# Changing a minibinder against AcuB

The target is the putative acetoin utilization protein AcuB from Aeromonadales.

Target sequence: MPATVSEIMSSRVLGLPPSATLAEARTLMQRHHIRHLPVMEQDKLVGLVSQRDILAAQESSLEQGRNGHFLEQHSLAEIMKTGVTTVSPHAGIREAALYLQKHKYGCLPVVDKGRLVGIVTDSDFVAVAIHLLEVLDNQLNEQDDGFDAGELDELQAGHDGAEYRDDSPS

Starting binder: MRRFSEAQKEFLRENRDLVREMIEAFEELAEVLEEMEELEDSGDSEEDRRERESLRARFYRALIKLMDLFEEFRRLKRRRR

Predicted complex (target, then binder):
């Protein structure tokens, strides 16, 4: 069974600077199938934006009769969330699950020594849950080996090419 | 399909409450995952959002409980090896 955040996180982090436009963020998120995008100055996390945040801003603009180039004319700094809760890559996955349970934002940035090194999402914990159920199903149906701690160590959280997976509830 | 040795049966009897809790947490987590899959195509009404938030809360509660029970089960099994 995975013990730490680093074992389940997506370590290939894609981000944009706060000066990037909403259009650039939407394009990057659509291309890579991610719903949350870290806003970064170099490798330091300065904010977080979701697809829903961009959609909400665009919808508000359309209600005011402004639709042409809204996404190209506004930056991530204008809508990003700041002061986002983060975790260490060395934190236990139980601690990370408790943070995601408590917070309605389904993305938890992983920071080590001031640098963004990964992202953990609800989808990562869905993968953990499925693997845990498979291990337990096998253990309850098998003979003398019962539960083997090494079977969950093979869980690969967040490293299947689709970083910052959809965290559906948010 | 015979699943348990006599040693395994004795271990299960001695830890009946733990095993029962694990089975219950297992079943709850499996049910939640199935319901989450069913809601992937749900709309965005306030009721739909509330249902997804409730399901998310059930998910983490069941997962954390099962993780804790599994760790205790592993610890007990190691003591008997």

Every structure and every shift in binding described here comes from prediction, not measurement.

## The first helix and the binder's N-terminus

Might a mutant with M1S and Q8R be expected to bind more poorly? No; it is predicted to bind better, and it becomes the incumbent, the design on which further changes are made and judged. In the binder's first helix, Gln8 rests against target Asp144, whereas the longer Arg8 hydrogen-bonds to the backbone of target Gln139 and lies against Phe147. Binder position 1 makes no lasting contact either way. Arg8 is therefore the likelier cause, but the two changes are not tested apart.

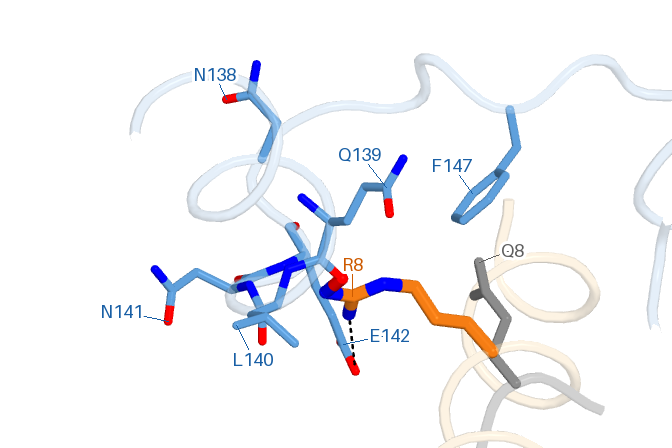
Q8R near target Gln139 and Phe147, with the old side chain in gray, the new one in orange and the target's residues in blue. Throughout, dashed lines are the polar contacts of just the one model drawn; the text counts only contacts that most of the models share.

## The second helix and the binder's tail

If the binder carried Y60F, would its predicted binding get stronger? No, it would stay about the same, so the incumbent stands. Tyr60, in the second helix, nestles among target Ala97, Leu100, Gln101, Asp122 and Phe125, and hydrogen-bonds to Asp122. Phenylalanine keeps these neighbours but lacks the hydroxyl for that bond, and binder Arg56 also loses its hydrogen bond to the backbone of target His103. Neither bond seems essential.

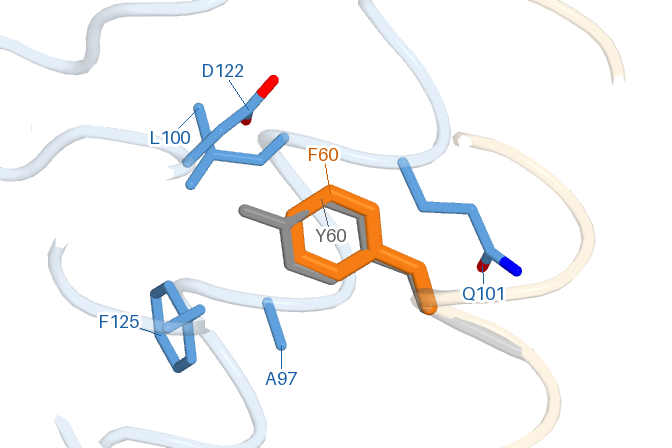
Y60F among target Ala97, Leu100, Gln101, Asp122 and Phe125.

Suppose someone swaps in R81W. Is that an upgrade? No, the prediction is more of a wash, and the change is dropped. The binder's last residue has no settled contact with the target as arginine or as tryptophan, so the large ring apparently has nothing to bury itself against.

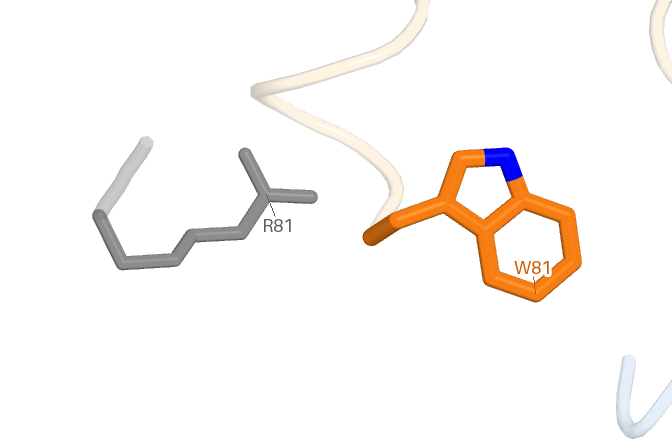
R81W, with no target residue close enough to be drawn.

## Side chains around the target's Leu132–Leu140 stretch

Do R8F and F70Y together sacrifice binding strength? No, computed strength is preserved, though without a gain neither is kept. Binder Phe8 only grazes target Gln139, giving up arginine's backbone hydrogen bond and its contact with Phe147. In the second helix, Tyr70 covers target Leu132, Val135 and Leu136 just as Phe70 does. The lost contacts bring no evident penalty, which cautions against treating Arg8 as indispensable.

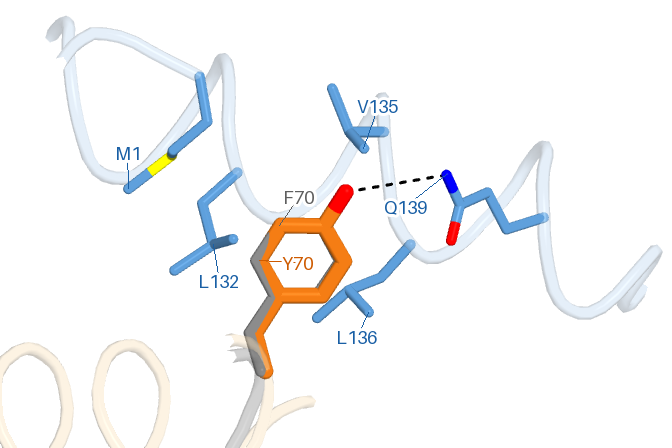
F70Y beside target Met1, Leu132, Val135, Leu136 and Gln139.

## The end and middle of the second helix

If you try R79A, what should you anticipate? Essentially no change in predicted binding, and the incumbent stays. Arg79, near the end of the second helix, merely brushes target Asp167, and alanine makes no regular contact. Opposite charges that meet so loosely probably contribute little.

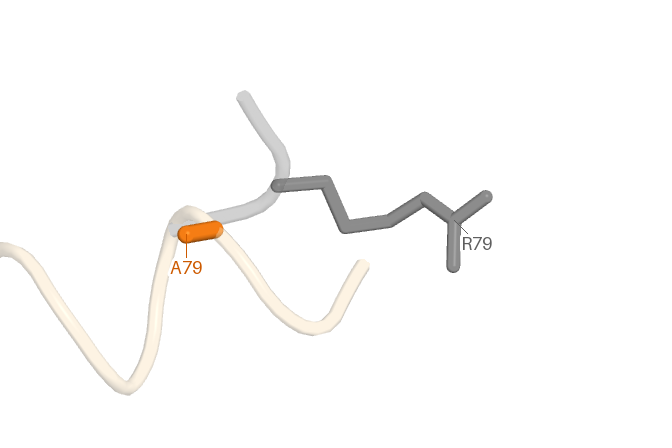
R79A, with no target residue within drawing distance.

Might the Y60L mutant be expected to bind more poorly? Yes, poorer binding is expected, and Tyr60 is retained. Leucine still reaches target Leu100 and Gln101, but loses Ala97, Asp122 and Phe125, along with the hydrogen bond. Since phenylalanine gives up that bond at no clear cost, the likely problem is the missing ring. A shorter, branched side chain seems unable to fill this site, hydrophobic though it is.

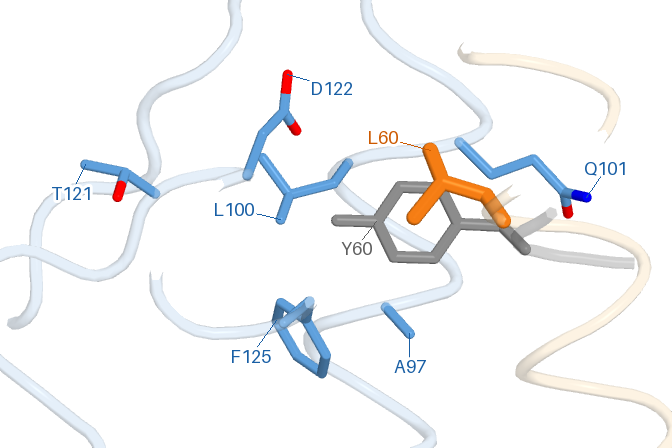
Y60L among target Ala97, Leu100, Gln101, Thr121, Asp122 and Phe125.

## Along both helices

If the binder carried F4Y and D68E, would it hold the target more tightly? No, modelled binding would stay about the same, and neither change goes forward. Binder Phe4 touches target Leu152 in the incumbent, while Tyr4 finds no stable partner. In the second helix, Glu68 still lies against target Arg94 but loses the salt bridge that Asp68 makes. Keeping a charge does not guarantee keeping its pairing, although here the combined losses seem tolerable.

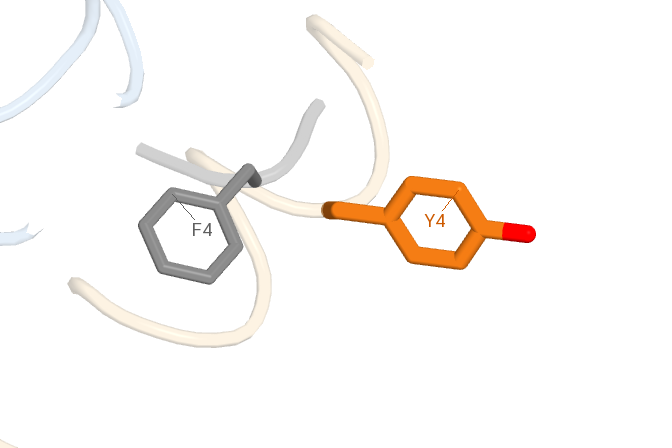
F4Y, with no target residue near enough to show.

Suppose someone puts in E14D. Would that improve binding? No, it is predicted to make little difference, so Glu14 stays. Neither acid at this first-helix position engages the target. As the binder shifts, its Arg8 gains a hydrogen bond to the backbone of target Glu142 and a contact with Gln143, without apparent benefit.

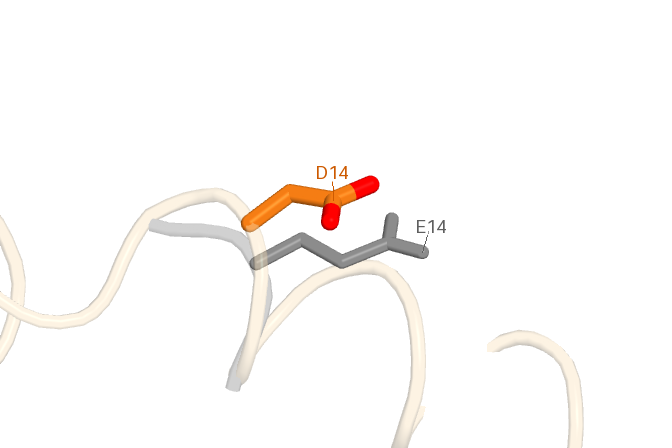
E14D, with no target residue close enough to appear.

Does L29F sacrifice binding strength? Yes, predicted strength falls, and the change is discarded. Leu29, in the first helix, sits against target Ala129 and Leu133, whereas Phe29 meets Val126 and Ala129. The binder shifts, separating its Phe26 from target Asp137, its Phe59 from Ala129 and its Leu66 from Leu136.

Binder Val19 now touches target Leu140, and binder Glu40 forms a salt bridge with target Arg35, but these gains do not compensate. The bulkier ring plausibly disturbs a close fit along the target helix.

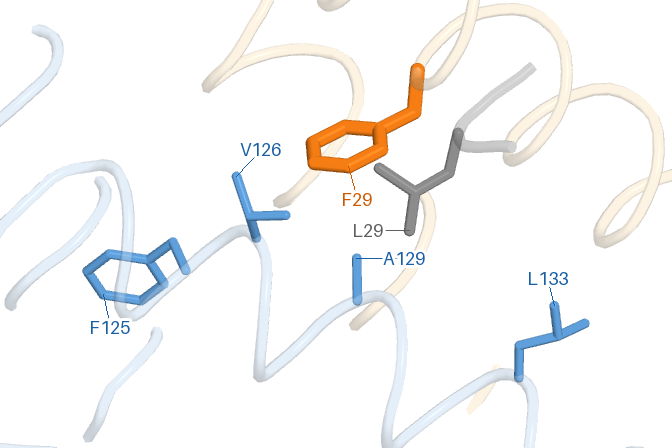
L29F facing target Phe125, Val126, Ala129 and Leu133.

## The C-terminal part of the second helix

What would you anticipate from combining F70Y with R79A? Computed binding is essentially unchanged, and the incumbent remains. Binder Tyr70 keeps target Leu132, Val135 and Leu136 and adds target Met1, while Ala79 loses the faint touch on Asp167. Because R79A alone is also neutral, position 70 appears to accept either aromatic ring.

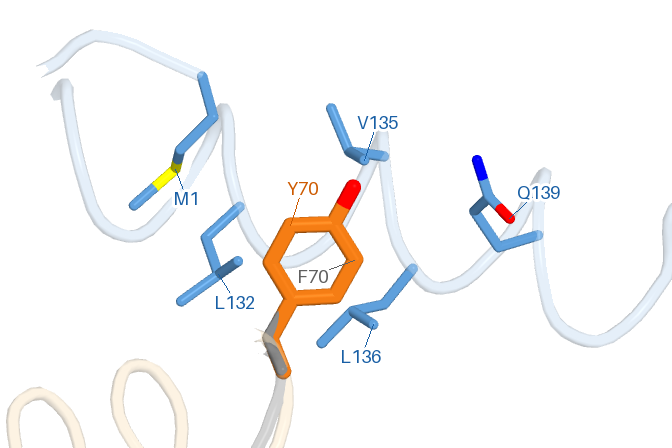
F70Y with target Met1, Leu132, Val135, Leu136 and Gln139 around it.

Might a mutant with K77Y and R80V be expected to bind less well? No; predicted binding is similar, and the pair is not adopted. Binder Lys77 leans on target Phe147 and forms a salt bridge with Glu151, and tyrosine keeps neither interaction. Position 80 has no consistent contact before or after. This suggests that the lysine's interactions carry little of the interface.

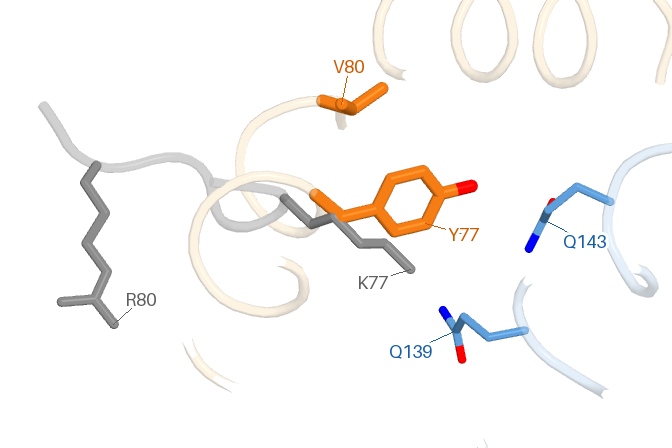
K77Y and R80V near target Gln139 and Gln143.

## The first helix beside target Leu136

If the binder carried F26R, would its binding get stronger? Yes, it is predicted to strengthen, and this mutant becomes the incumbent. Binder Phe26 lies against target Leu133, Leu136 and Asp137, placing a nonpolar ring beside a negative charge. Arg26 keeps contact with both leucines and forms a salt bridge with Asp137. Arginine probably suits this mixed surface because its hydrocarbon stem can cover the leucines while its charged tip pairs with the acid.

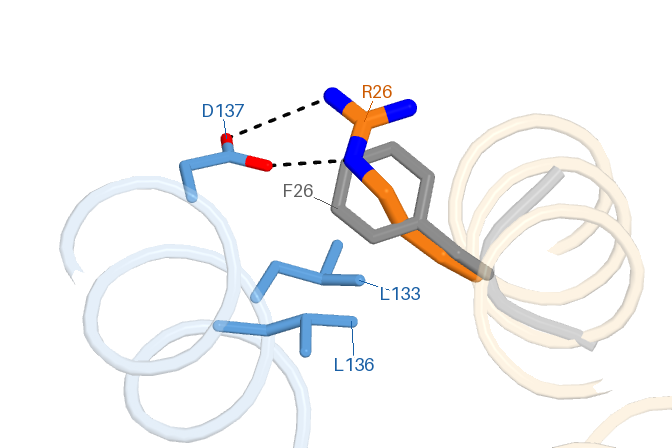
F26R beside target Leu133, Leu136 and Asp137.

Suppose S5A and M22L are swapped into this new incumbent. Is that an upgrade? No, the modelled result is a wash, and both are left behind. Binder position 5 has no steady partner as serine or alanine. Leu22 touches target Leu136 as Met22 does, so one hydrophobic side chain seems simply to stand in for another.

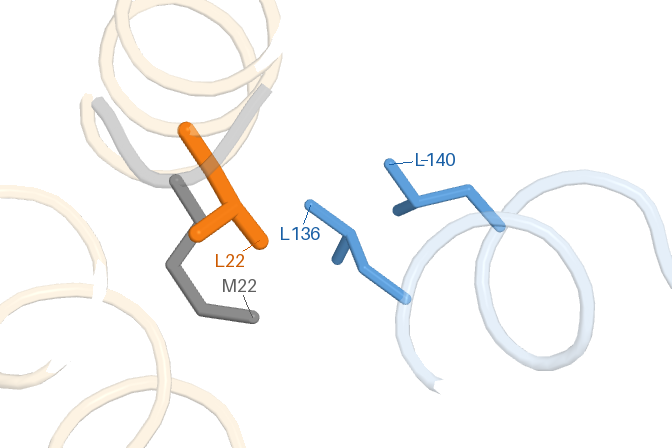
M22L near target Leu136 and Leu140.

## The site around target Asp122

Does Y60F sacrifice binding strength now that the binder has Arg26? No, predicted strength is preserved, and with no gain the incumbent keeps Tyr60. Phe60 again holds target Ala97, Leu100, Gln101, Asp122 and Phe125 without the hydrogen bond. The same result in a different background supports the inference that the ring matters more than the hydroxyl.

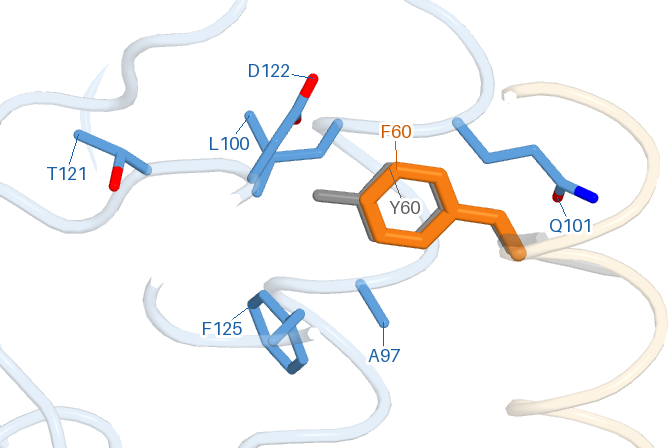
Y60F surrounded by target Ala97, Leu100, Gln101, Thr121, Asp122 and Phe125.

## The early turns of the first helix

If you try R13G, what outcome should you expect? Essentially no change in computed binding, so Arg13 is kept. Neither residue makes a lasting contact with the target. Elsewhere, binder Arg49 comes close to the like-charged target Arg52, and binder Arg26 loses touch with target Leu136. Both look unfavorable, and glycine tends to destabilize helices, so the contacts do not explain the absence of a penalty.

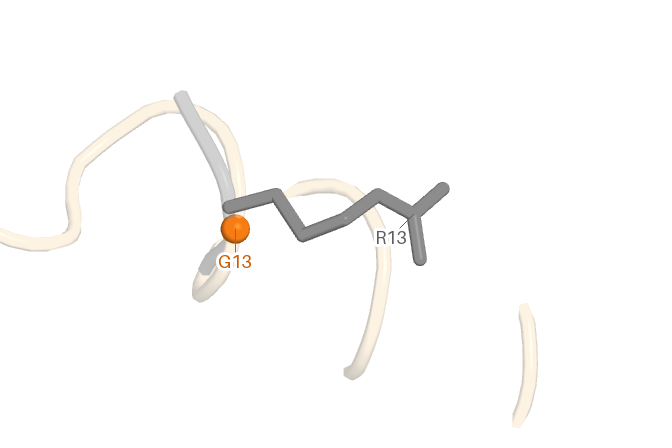
R13G, with no target residue near enough to be drawn.

## The whole interface

Which design comes out best? It is the one carrying M1S, Q8R and F26R, which is predicted to bind better than the starting design and has a confidently modelled interface.

Final binder: SRRFSEARKEFLRENRDLVREMIEAREELAEVLEEMEELEDSGDSEEDRRERESLRARFYRALIKLMDLFEEFRRLKRRRR

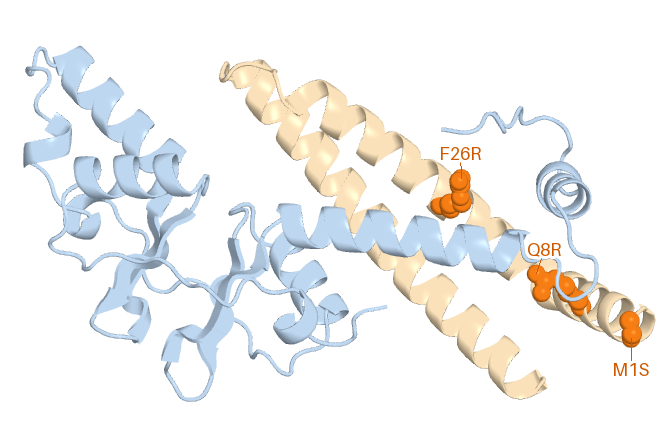
The final complex, with the target in pale blue, the binder in pale orange and the side chains changed by M1S, Q8R and F26R as orange spheres.

What does this target want from a binder? The predictions favor a closely fitted hydrophobic face. Binder Leu29, Leu33, Phe59, Leu63, Leu66 and Phe70 line the target helix from Phe125 to Leu136, while binder Ile64 and Met67 meet the stretch from Ile93 to Gln101. Position 60 does best with an aromatic ring, either tyrosine or phenylalanine, and position 70 accepts both too. Position 29 prefers leucine to phenylalanine.

Around that face, the predictions favor arginine at binder position 26, where it can meet both the target's leucines and Asp137. Binder Arg56 pairs with target Asp122, though it is never changed. Binder Arg8 pairs with target Asp145 in the final model, but its partners vary and its own contribution is unproven.

The changes to avoid are removing the ring at position 60 and adding one at position 29. Single changes at positions with little or no target contact, such as 13, 14, 79 and 81, offer no predicted gain.